# Supplementary Note: Sequential Swaps in a Nanobody Against a TPM Domain-Containing Protein

The target was a TPM domain-containing protein from Chitinophagaceae; the sequence shown may be one domain of it. The binder was a nanobody, a single antibody domain that meets its target mainly through three loops, CDR1 to CDR3. No binding was measured for this note: structures and outcomes alike were computed.

Target sequence: MGLLPFTIKKSIFTAEETQRIVSAIRTSEQKTSGEIRVFIEAKNTYVSPMDRAVEVFAHLKMEQTDHRNGVLLYIAHKHHEVALFADEGIYQKAGAEFWNKEVTNMIANFRDNHLPEGIIQCVLDVGEALAAAFPYIPTEDKNELPDDIVFGKL

Starting binder sequence: QVQLQESGGGLVQPGGSLRLSCAASGLISSSNVMSWYRQAPGKERELVATTGSGGRFIQYADSVKGRFTISRDNAKNTVSLQMNSLKPEDTAVYYCNLLSASGGPVTKYWGQGTQVTVSS

A model of the two together, with the target as the first chain:
């Protein structure tokens, strides 16, 4: 019976791949008060990936979590562009080397045509960092941001 | 280290116009979003308008569409809000906001605010 809460579009992923990515996000978020979002679009036609990712971060209101612990994985798949954005609360706790390694791994997986697997591994790694720094607290509403995966346009 | 300074607020009659300006100083990443928020007495701070550094990402609150125009000058790191056809309900403290990505953490900065009062 249950349907995903977002509009279904033609996806570069199979239904199985999509479900695996969604499961990784939800499993990770169950362990933490932090939020993980994956934003995937076909093209970034006008700005650098960094410029686009900060606009997406702002549009999704990811800077508005109580602990500044939102993490965005941004992908422009036809341009092979990746950006991993961490809000300042979680960035400092995991450290710059962690984030640089995750981006490097994502780029390598993307280059090797392993994009779904790369996304899943990045989400799981970020989830563990979030769980260590911001363990889930049952009295807090972890639904600070509404969507797990966002495809498409802003 | 980044500082935001708003200017241009004041008292204006209904139907009038004001232009707010916000100058950002300090080391600012080229990847940023600048916004105007406002807070009326007894209400929560709300987004009014947003622009990305590339000039193509622009959003407005429904209540101000067609009356307000956001623009920015990247050479001076300045964002402006042209406010036309002002109404009493536009009365609020207006705050400049910068969301900056420097290749590391995403950081958020606020100005001190400038008062806009629309009254007969």
């Amino acid at each position: 019976m249950g349907l995903l809460p977002f509009t279904i579009k033609k996806s570069i992923f199979t239904a199985e791949e999509t479900q695996r990515i969604v499961s990784a996000i939800r499993t990770s978020e169950q362990k933490t008060s932090g939020e993980i979002r994956v934003f995937i679009e076909a093209k970034n036609t006008y700005v650098s990936p960094m410029d686009r990712a900060v606009e997406v971060f702002a549009h999704l209101k990811m800077e508005q979590t109580d602990h500044r612990n939102g993490v965005l994985l941004y992908i422009a798949h036809k341009h092979h562009e990746v950006a991993l954005f961490a809000d300042e609360g979680i960035y400092q706790k995991a450290g710059a080397e962690f984030w640089n390694k995750e981006v490097t791994n994502m780029i390598a997986n993307f280059r090797d045509n392993h994009l779904p697997e790369g996304i899943i591994q990045c989400v799981l790694d970020v989830g563990e960092a979030l769980a260590a720094a911001f363990p889930y607290i049952p009295t807090e509403d972890k639904n600070e941001l509404p969507d797990d995966i966002v495809f498409g346009k802003l | 280290q980044v500082q935001l300074q708003e200017s241009g607020g004041g008292l204006v009659q209904p139907g009038g116009s004001l232009r707010l300006s916000c100058a950002a100083s300090g080391l600012i990443s080229s990847s940023n979003v600048m916004s105007w928020y406002r807070q009326a007495p007894g209400k929560e701070r709300e987004l009014v308008a947003t622009t990305g550094s590339g000039g193509r990402f622009i959003q407005y609150a429904d209540s101000v569409k067609g009356r307000f125009t956001i623009s920015r000058d990247n050479a001076k790191n300045t964002v402006s809000l042209q406010m036309n056809s002002l109404k009493p309900e536009d009365t609020a403290v207006y705050y400049c906001n910068l969301l900056s990505a420097s290749g590391g953490p995403v950081t958020k900065y606020w100005g001190q605010g400038t008062q806009v009062t629309v009254s007969s």

Residues are numbered sequentially along each chain as shown, not by an antibody scheme.

The site on the target centered on a helix running through M50, D51, V54, E55, A58 and H59. Beside it lay a strand with F85 and A86, a loop with E63 and R68, and a further stretch with E88 and Y91. The surface was therefore mixed, with greasy patches set among acidic side chains. In the starting model, the binder's CDR1 and CDR2 lay mostly along the helix, while CDR3 reached across to the strand and the loops.

Each trial was built on the best design so far, called the parent sequence.

## Trial 1: V106L

V106, in CDR3, sat against the target's F57 and F85. Its backbone hydrogen-bonded to R68 and paired with the backbones of A86 and E88. The swap to leucine kept the residue greasy but made it larger.

The predicted effect of V106L on binding, judged against the parent sequence, was a reduction, so the swap was dropped. L106 kept its contacts with F57 and F85, added D87, and held the pairing with A86 and E88, but the hydrogen bond to R68 was gone. The extra bulk may have disturbed a snug fit.

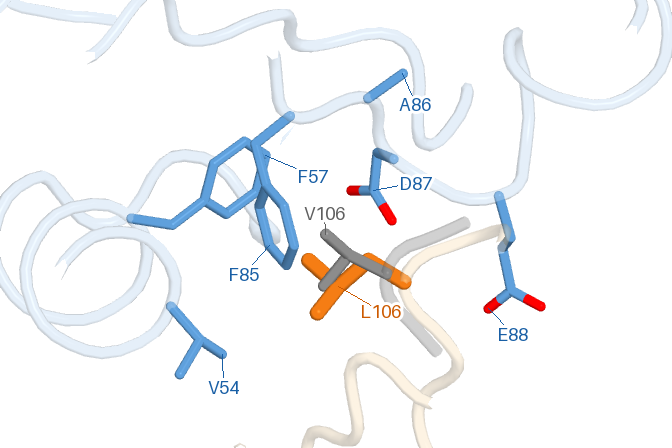
V106L in close-up, with the old side chain in gray, the new one in orange and target residues including F57, F85 and D87 in blue. The close-ups each come from a single predicted structure, whose polar contacts are dashed; some don't hold up in repeat predictions, and the text doesn't count them.

## Trial 2: G52A

G52, in CDR2, made only slight contact with the target's E55. Alanine added a single methyl group.

With G52A on the binder, predicted binding went down against the parent sequence, which stayed as it was. A52 now rested against E55, but V33 lost its contact with E55 and L99 its contact with V54. A likely reading is that even a small greasy group next to an acidic side chain gave little and displaced better contacts.

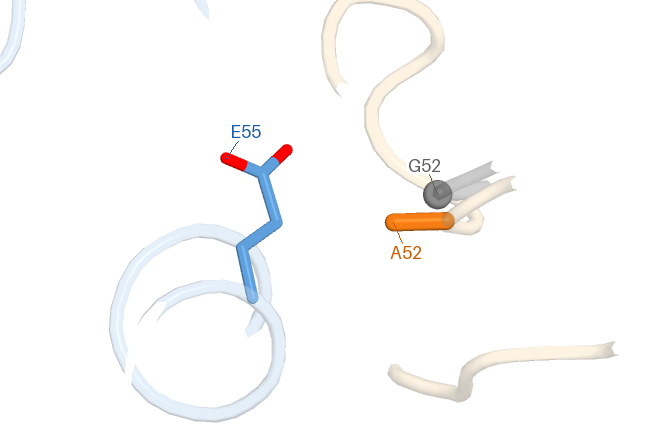
G52A in close-up beside the target's E55.

## Trial 3: I58L and G104F

Two swaps came together. I58, in CDR2, had no steady contact with the target. G104, in CDR3, only grazed A86 and Y91.

As long as it carried I58L and G104F, the binder was expected to outbind the parent sequence, and both were carried forward. L58 still had no steady contact. F104 settled among the target's L84, Y91, W99, N100 and V103, and its backbone paired with that of A86, while P105 lost its contact with E88. The new aromatic contacts probably account for much of the gain, though the pair was never separated.

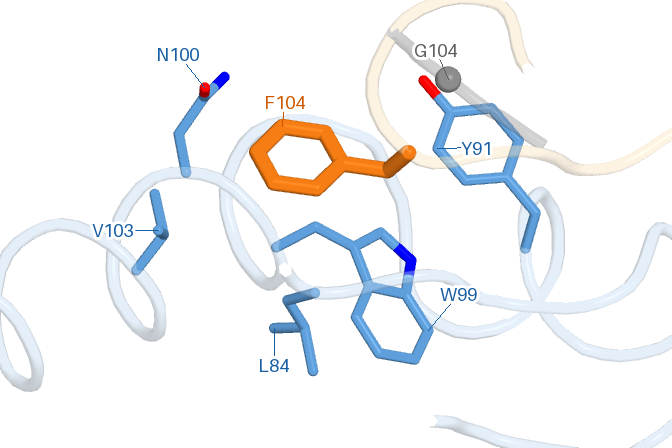
G104F in close-up, with the target's L84, Y91, W99, N100 and V103.

## Trial 4: R56D and F57M

Both swaps fell in CDR2. R56 lay against the target's Y46, and F57 against E55 and H59. Aspartate reversed the charge at 56, and methionine replaced an aromatic ring at 57.

By the model's reckoning, the R56D and F57M variant was a far weaker binder than the parent sequence, which was kept. The variant's placement was too uncertain for new contacts to be read. Adding a negative charge near an acid-rich helix may have hurt, as may losing the ring, but the two effects cannot be told apart.

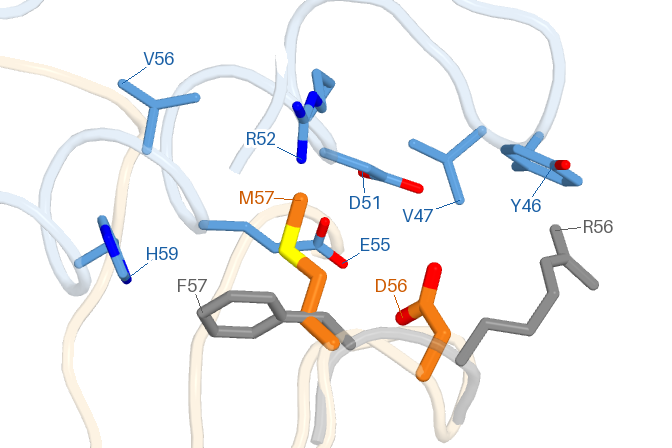
R56D and F57M laid onto the earlier design's pose, near the target's Y46, E55 and H59.

## Trial 5: L99S and G103A

Both swaps were in CDR3. L99 sat against the target's A58 and E63, while G103 lightly touched M50, L84 and F85.

The predicted effect of L99S and G103A on binding, judged against the parent sequence, was a large reduction, and neither was kept. No trustworthy arrangement emerged from which to read contacts. Serine is small and polar, so it probably could not replace leucine's greasy contact, although G103A may have contributed.

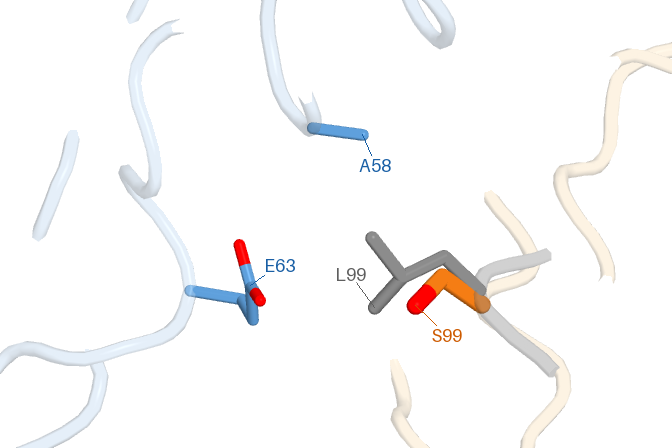
L99S laid onto the earlier design's pose, with the target's A58 and E63.

## Trial 6: P105L

P105, in CDR3, lay against the target's Y91. Leucine offered a longer, more flexible greasy side chain.

With P105L on the binder, predicted binding went up against the parent sequence, and the swap was carried forward. L105 touched both Y91 and E88, and the neighboring T107 also came to rest on E88. V106 lost its backbone pairing with E88 in exchange. Leucine's greater reach is the likely source of the gain.

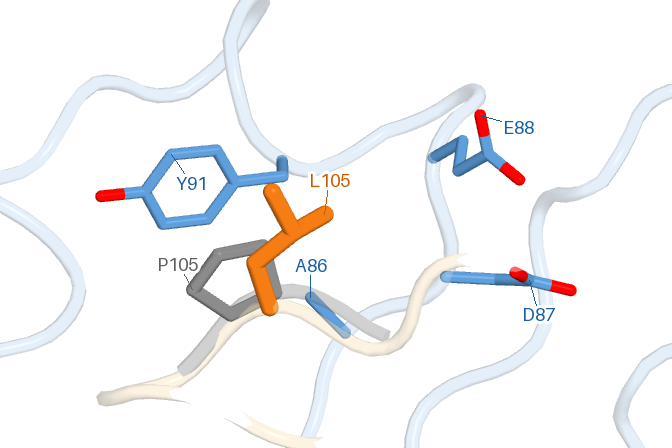
P105L in close-up, with the target's E88 and Y91 among the residues drawn.

## Trial 7: S30G and G52L

S30, in CDR1, made slight contact with the target's D51, and G52, in CDR2, made slight contact with E55. The swaps removed a side chain at 30 and added a large greasy one at 52.

As long as it carried S30G and G52L, the binder was expected to underperform the parent sequence by a wide margin, so both were dropped. G30 had no steady contact. L52 rested on E55, and S31 gained a hydrogen bond from its side chain to the backbone of D51. These added contacts do not explain the drop; crowding at 52 is one possibility.

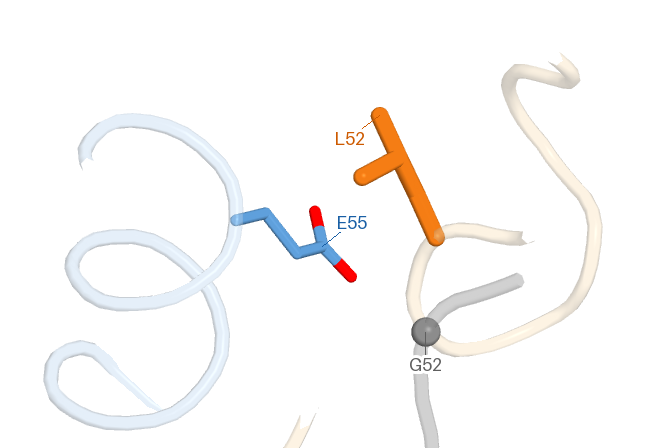
G52L in close-up beside the target's E55.

## Trial 8: S30I and L99R

S30 again lightly touched the target's D51, and L99 rested against A58 and E63. Isoleucine brought greasy bulk to 30, and arginine brought a positive charge to 99.

By the model's reckoning, the S30I and L99R variant was a far weaker binder than the parent sequence, which was retained. Its contacts could not be read with confidence. Arginine might have been expected to suit the acidic E63, but a charged group was probably a poor substitute for leucine against A58. The share owed to S30I was unclear.

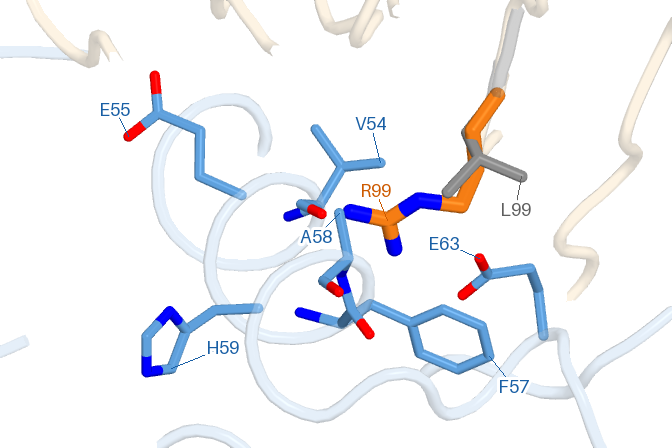
L99R laid onto the earlier design's pose, with the target's A58 and E63 among the residues drawn.

## Trial 9: S30R and N32S

Both swaps were in CDR1. S30 made slight contact with the target's D51, and N32 with V54.

The predicted effect of S30R and N32S on binding, judged against the parent sequence, was an improvement, and both were carried forward. R30 lay against D51 and formed a salt bridge with it. S32 touched V54 as lightly as before, and S31 lost its packing against D51. The attraction between opposite charges at R30 and D51 is the likeliest reason, though the swaps were made together.

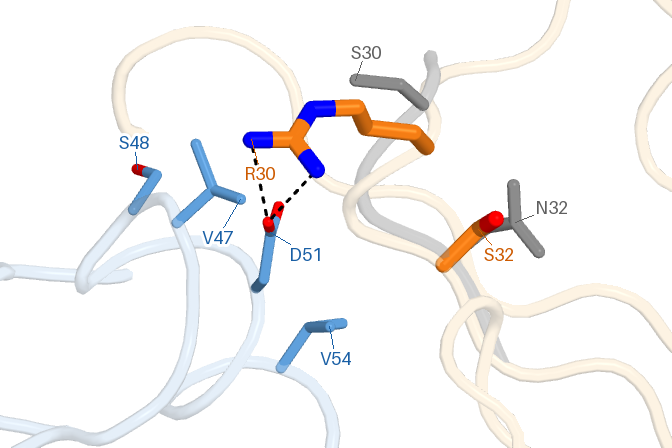
S30R and N32S in close-up, with the target's D51 and V54 among the residues drawn.

## Trial 10: A101M and T107R

Both swaps were in CDR3. A101 sat against the target's V54 and F85, and T107 against E88.

With A101M and T107R on the binder, predicted binding went down against the parent sequence, which stayed in place. Yet M101 reached M50, A53, V54, F57 and F85, and R107 formed a salt bridge with E88. V106 exchanged its contact with F85 for one with A86. The contact changes looked favorable overall and do not explain the loss.

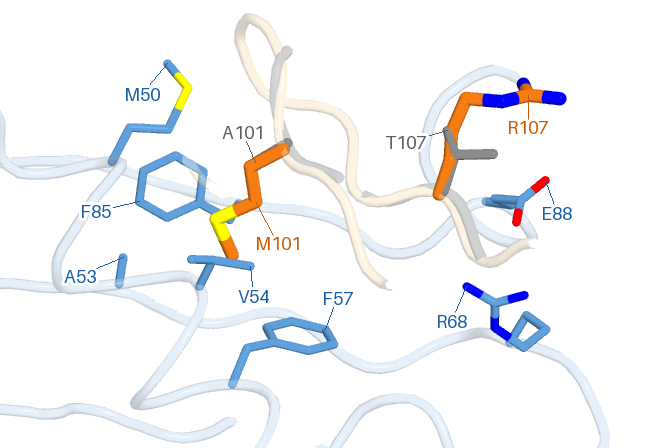
A101M and T107R in close-up, with target residues including M50, V54, F57 and E88.

## Trial 11: S32N and K108S

S32, in CDR1, lightly touched the target's V54. K108, in CDR3, lay against E63 and R68, and its side chain hydrogen-bonded to the backbone of E63. Its backbone hydrogen-bonded to E88, and its positive charge sat close to that of R68.

As long as it carried S32N and K108S, the binder was expected to track the parent sequence closely, and neither swap was adopted. N32 still only grazed V54. S108 kept just the backbone hydrogen bond to E88. Relief from the like charge of R68 may have offset the contacts lost with lysine.

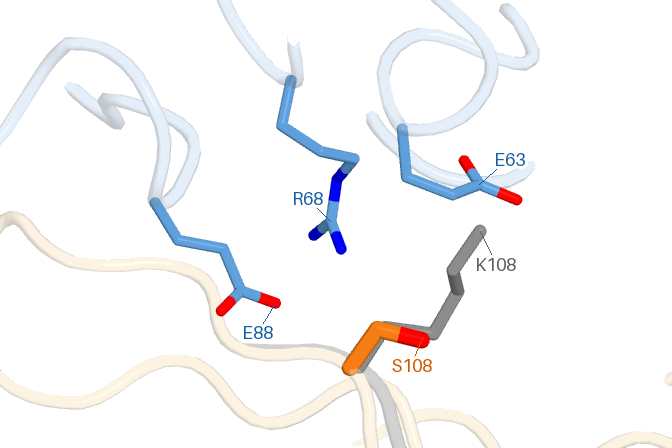
K108S in close-up, with the target's E63, R68 and E88.

## Trial 12: T107S

T107, in CDR3, rested against the target's E88. Serine kept the hydroxyl group and removed a methyl.

By the model's reckoning, the T107S variant was about as good a binder as the parent sequence, which was left unchanged. S107 still rested against E88. The two side chains are similar in size and polarity, which fits the flat result.

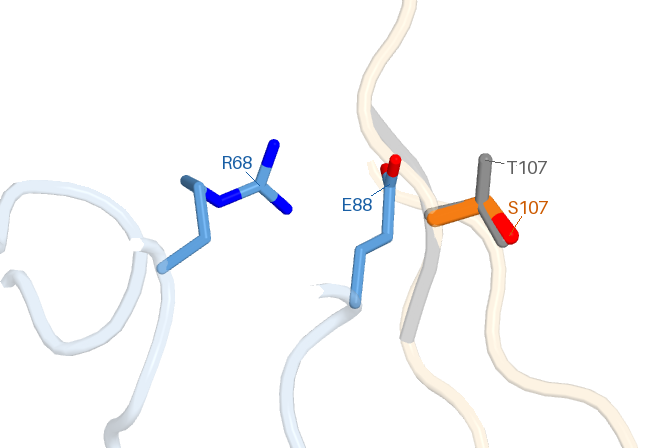
T107S in close-up, with the target's R68 and E88.

## Trial 13: S32I and T107Y

S32 lightly touched the target's V54, and T107 rested against E88. Both replacements were much bulkier.

The predicted effect of S32I and T107Y on binding, judged against the parent sequence, was a large reduction, and both were rejected. I32 touched V54 no more firmly than serine had, and Y107 only skimmed R68 and E88. Elsewhere, R30 lost its salt bridge with D51 and R56 its hydrogen bond to T45. The added bulk may have shifted the binder, but which swap was responsible is unknown.

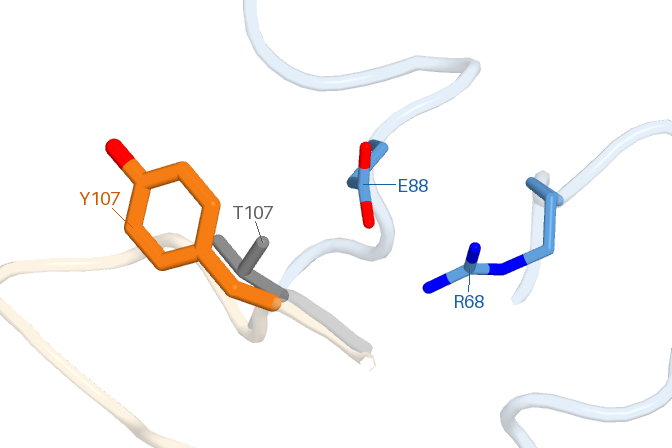
T107Y in close-up, with the target's R68 and E88.

## Trial 14: S31L and Q59F

S31, in CDR1, sat against the target's M50 and hydrogen-bonded to D51. Q59, in CDR2, hydrogen-bonded to H59. Both swaps replaced polar side chains with greasy ones.

With S31L and Q59F on the binder, predicted binding fell far below that of the parent sequence, which was kept. L31 lay against M50 and D51 without the hydrogen bond, F59 had no steady contact, and R56 lost its hydrogen bond to T45. The lost polar contacts probably mattered, though not in separable shares.

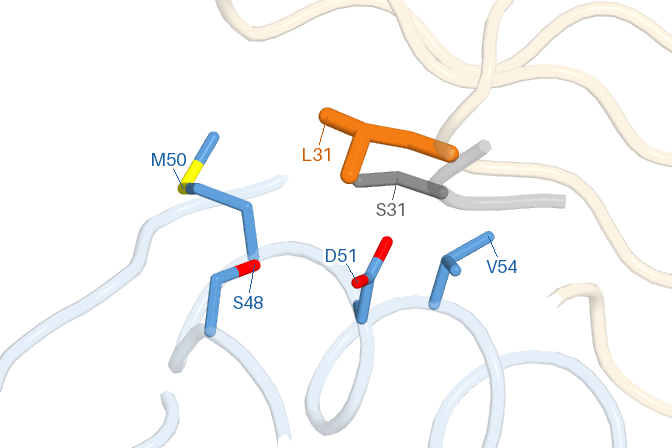
S31L in close-up, with the target's M50 and D51 among the residues drawn.

## Trial 15: L99R

L99 still rested against the target's A58 and E63. Here arginine was tried at this position alone.

As long as it carried L99R, the binder was expected to fall far short of the parent sequence, so leucine stayed. Once more, the placement was too uncertain to show new contacts. The swap was damaging by itself, which suggests that nearby E63 could not make up for losing a greasy side chain here.

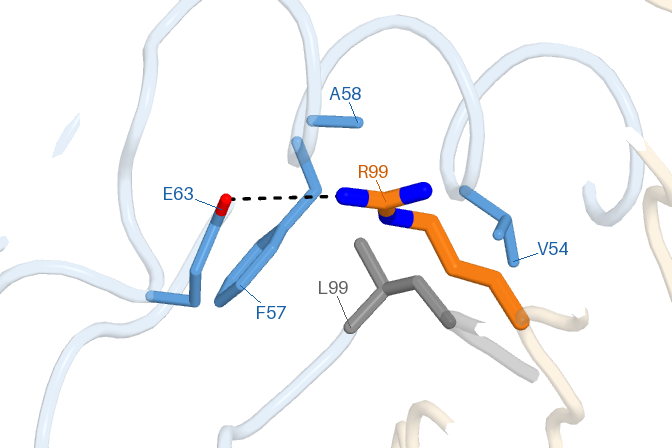
L99R laid onto the earlier design's pose, with the target's V54, F57, A58 and E63.

## The best design

The best design overall was the parent sequence left by trial 9. It carried S30R, N32S, I58L, G104F and P105L, and was predicted to bind far better than the starting binder.

Final binder sequence: QVQLQESGGGLVQPGGSLRLSCAASGLISRSSVMSWYRQAPGKERELVATTGSGGRFLQYADSVKGRFTISRDNAKNTVSLQMNSLKPEDTAVYYCNLLSASGFLVTKYWGQGTQVTVSS

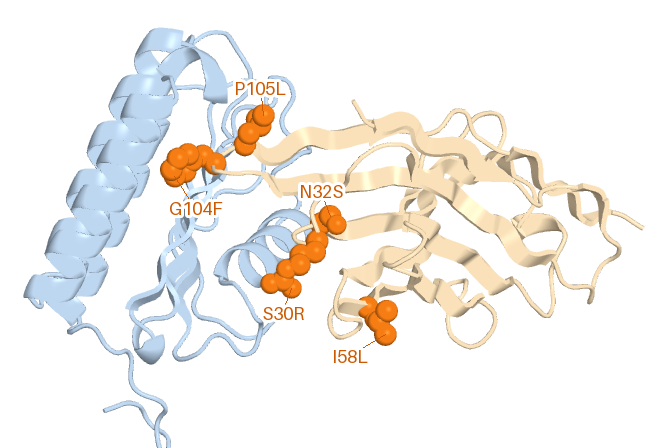
The whole final complex, with the target in pale blue, the binder in pale orange and the side chains that differ from the start as orange spheres.

## What this target wants from a binder

The predictions favored a CDR3 with greasy side chains. Leucine at 99 stood out: both serine and arginine came with large losses, and arginine did so alone. Phenylalanine at 104 appeared to suit the pocket formed by L84, Y91, W99, N100 and V103, while leucine at 105 suited Y91 and E88. Valine at 106 was favored over leucine, and alanine at 101 looked adequate, since the larger methionine came with a loss in a paired trial.

Along the helix, the predictions favored polar or positive groups facing acids: arginine at 30 for D51, and probably serine at 31. Glutamine at 59, which bonded to H59, also seemed worth keeping, as did R56 and F57, though these positions were tested only in pairs.

Some positions were tolerant. Serine could replace threonine at 107, and lysine at 108 appeared dispensable, though that swap was tested alongside another.

The predictions disfavored side chains added at glycine 52, polar or charged groups at 99, and, less certainly, bulk at 32 and 107. More contacts did not always mean stronger predicted binding, so a swap that fills space still has to preserve the contacts around it.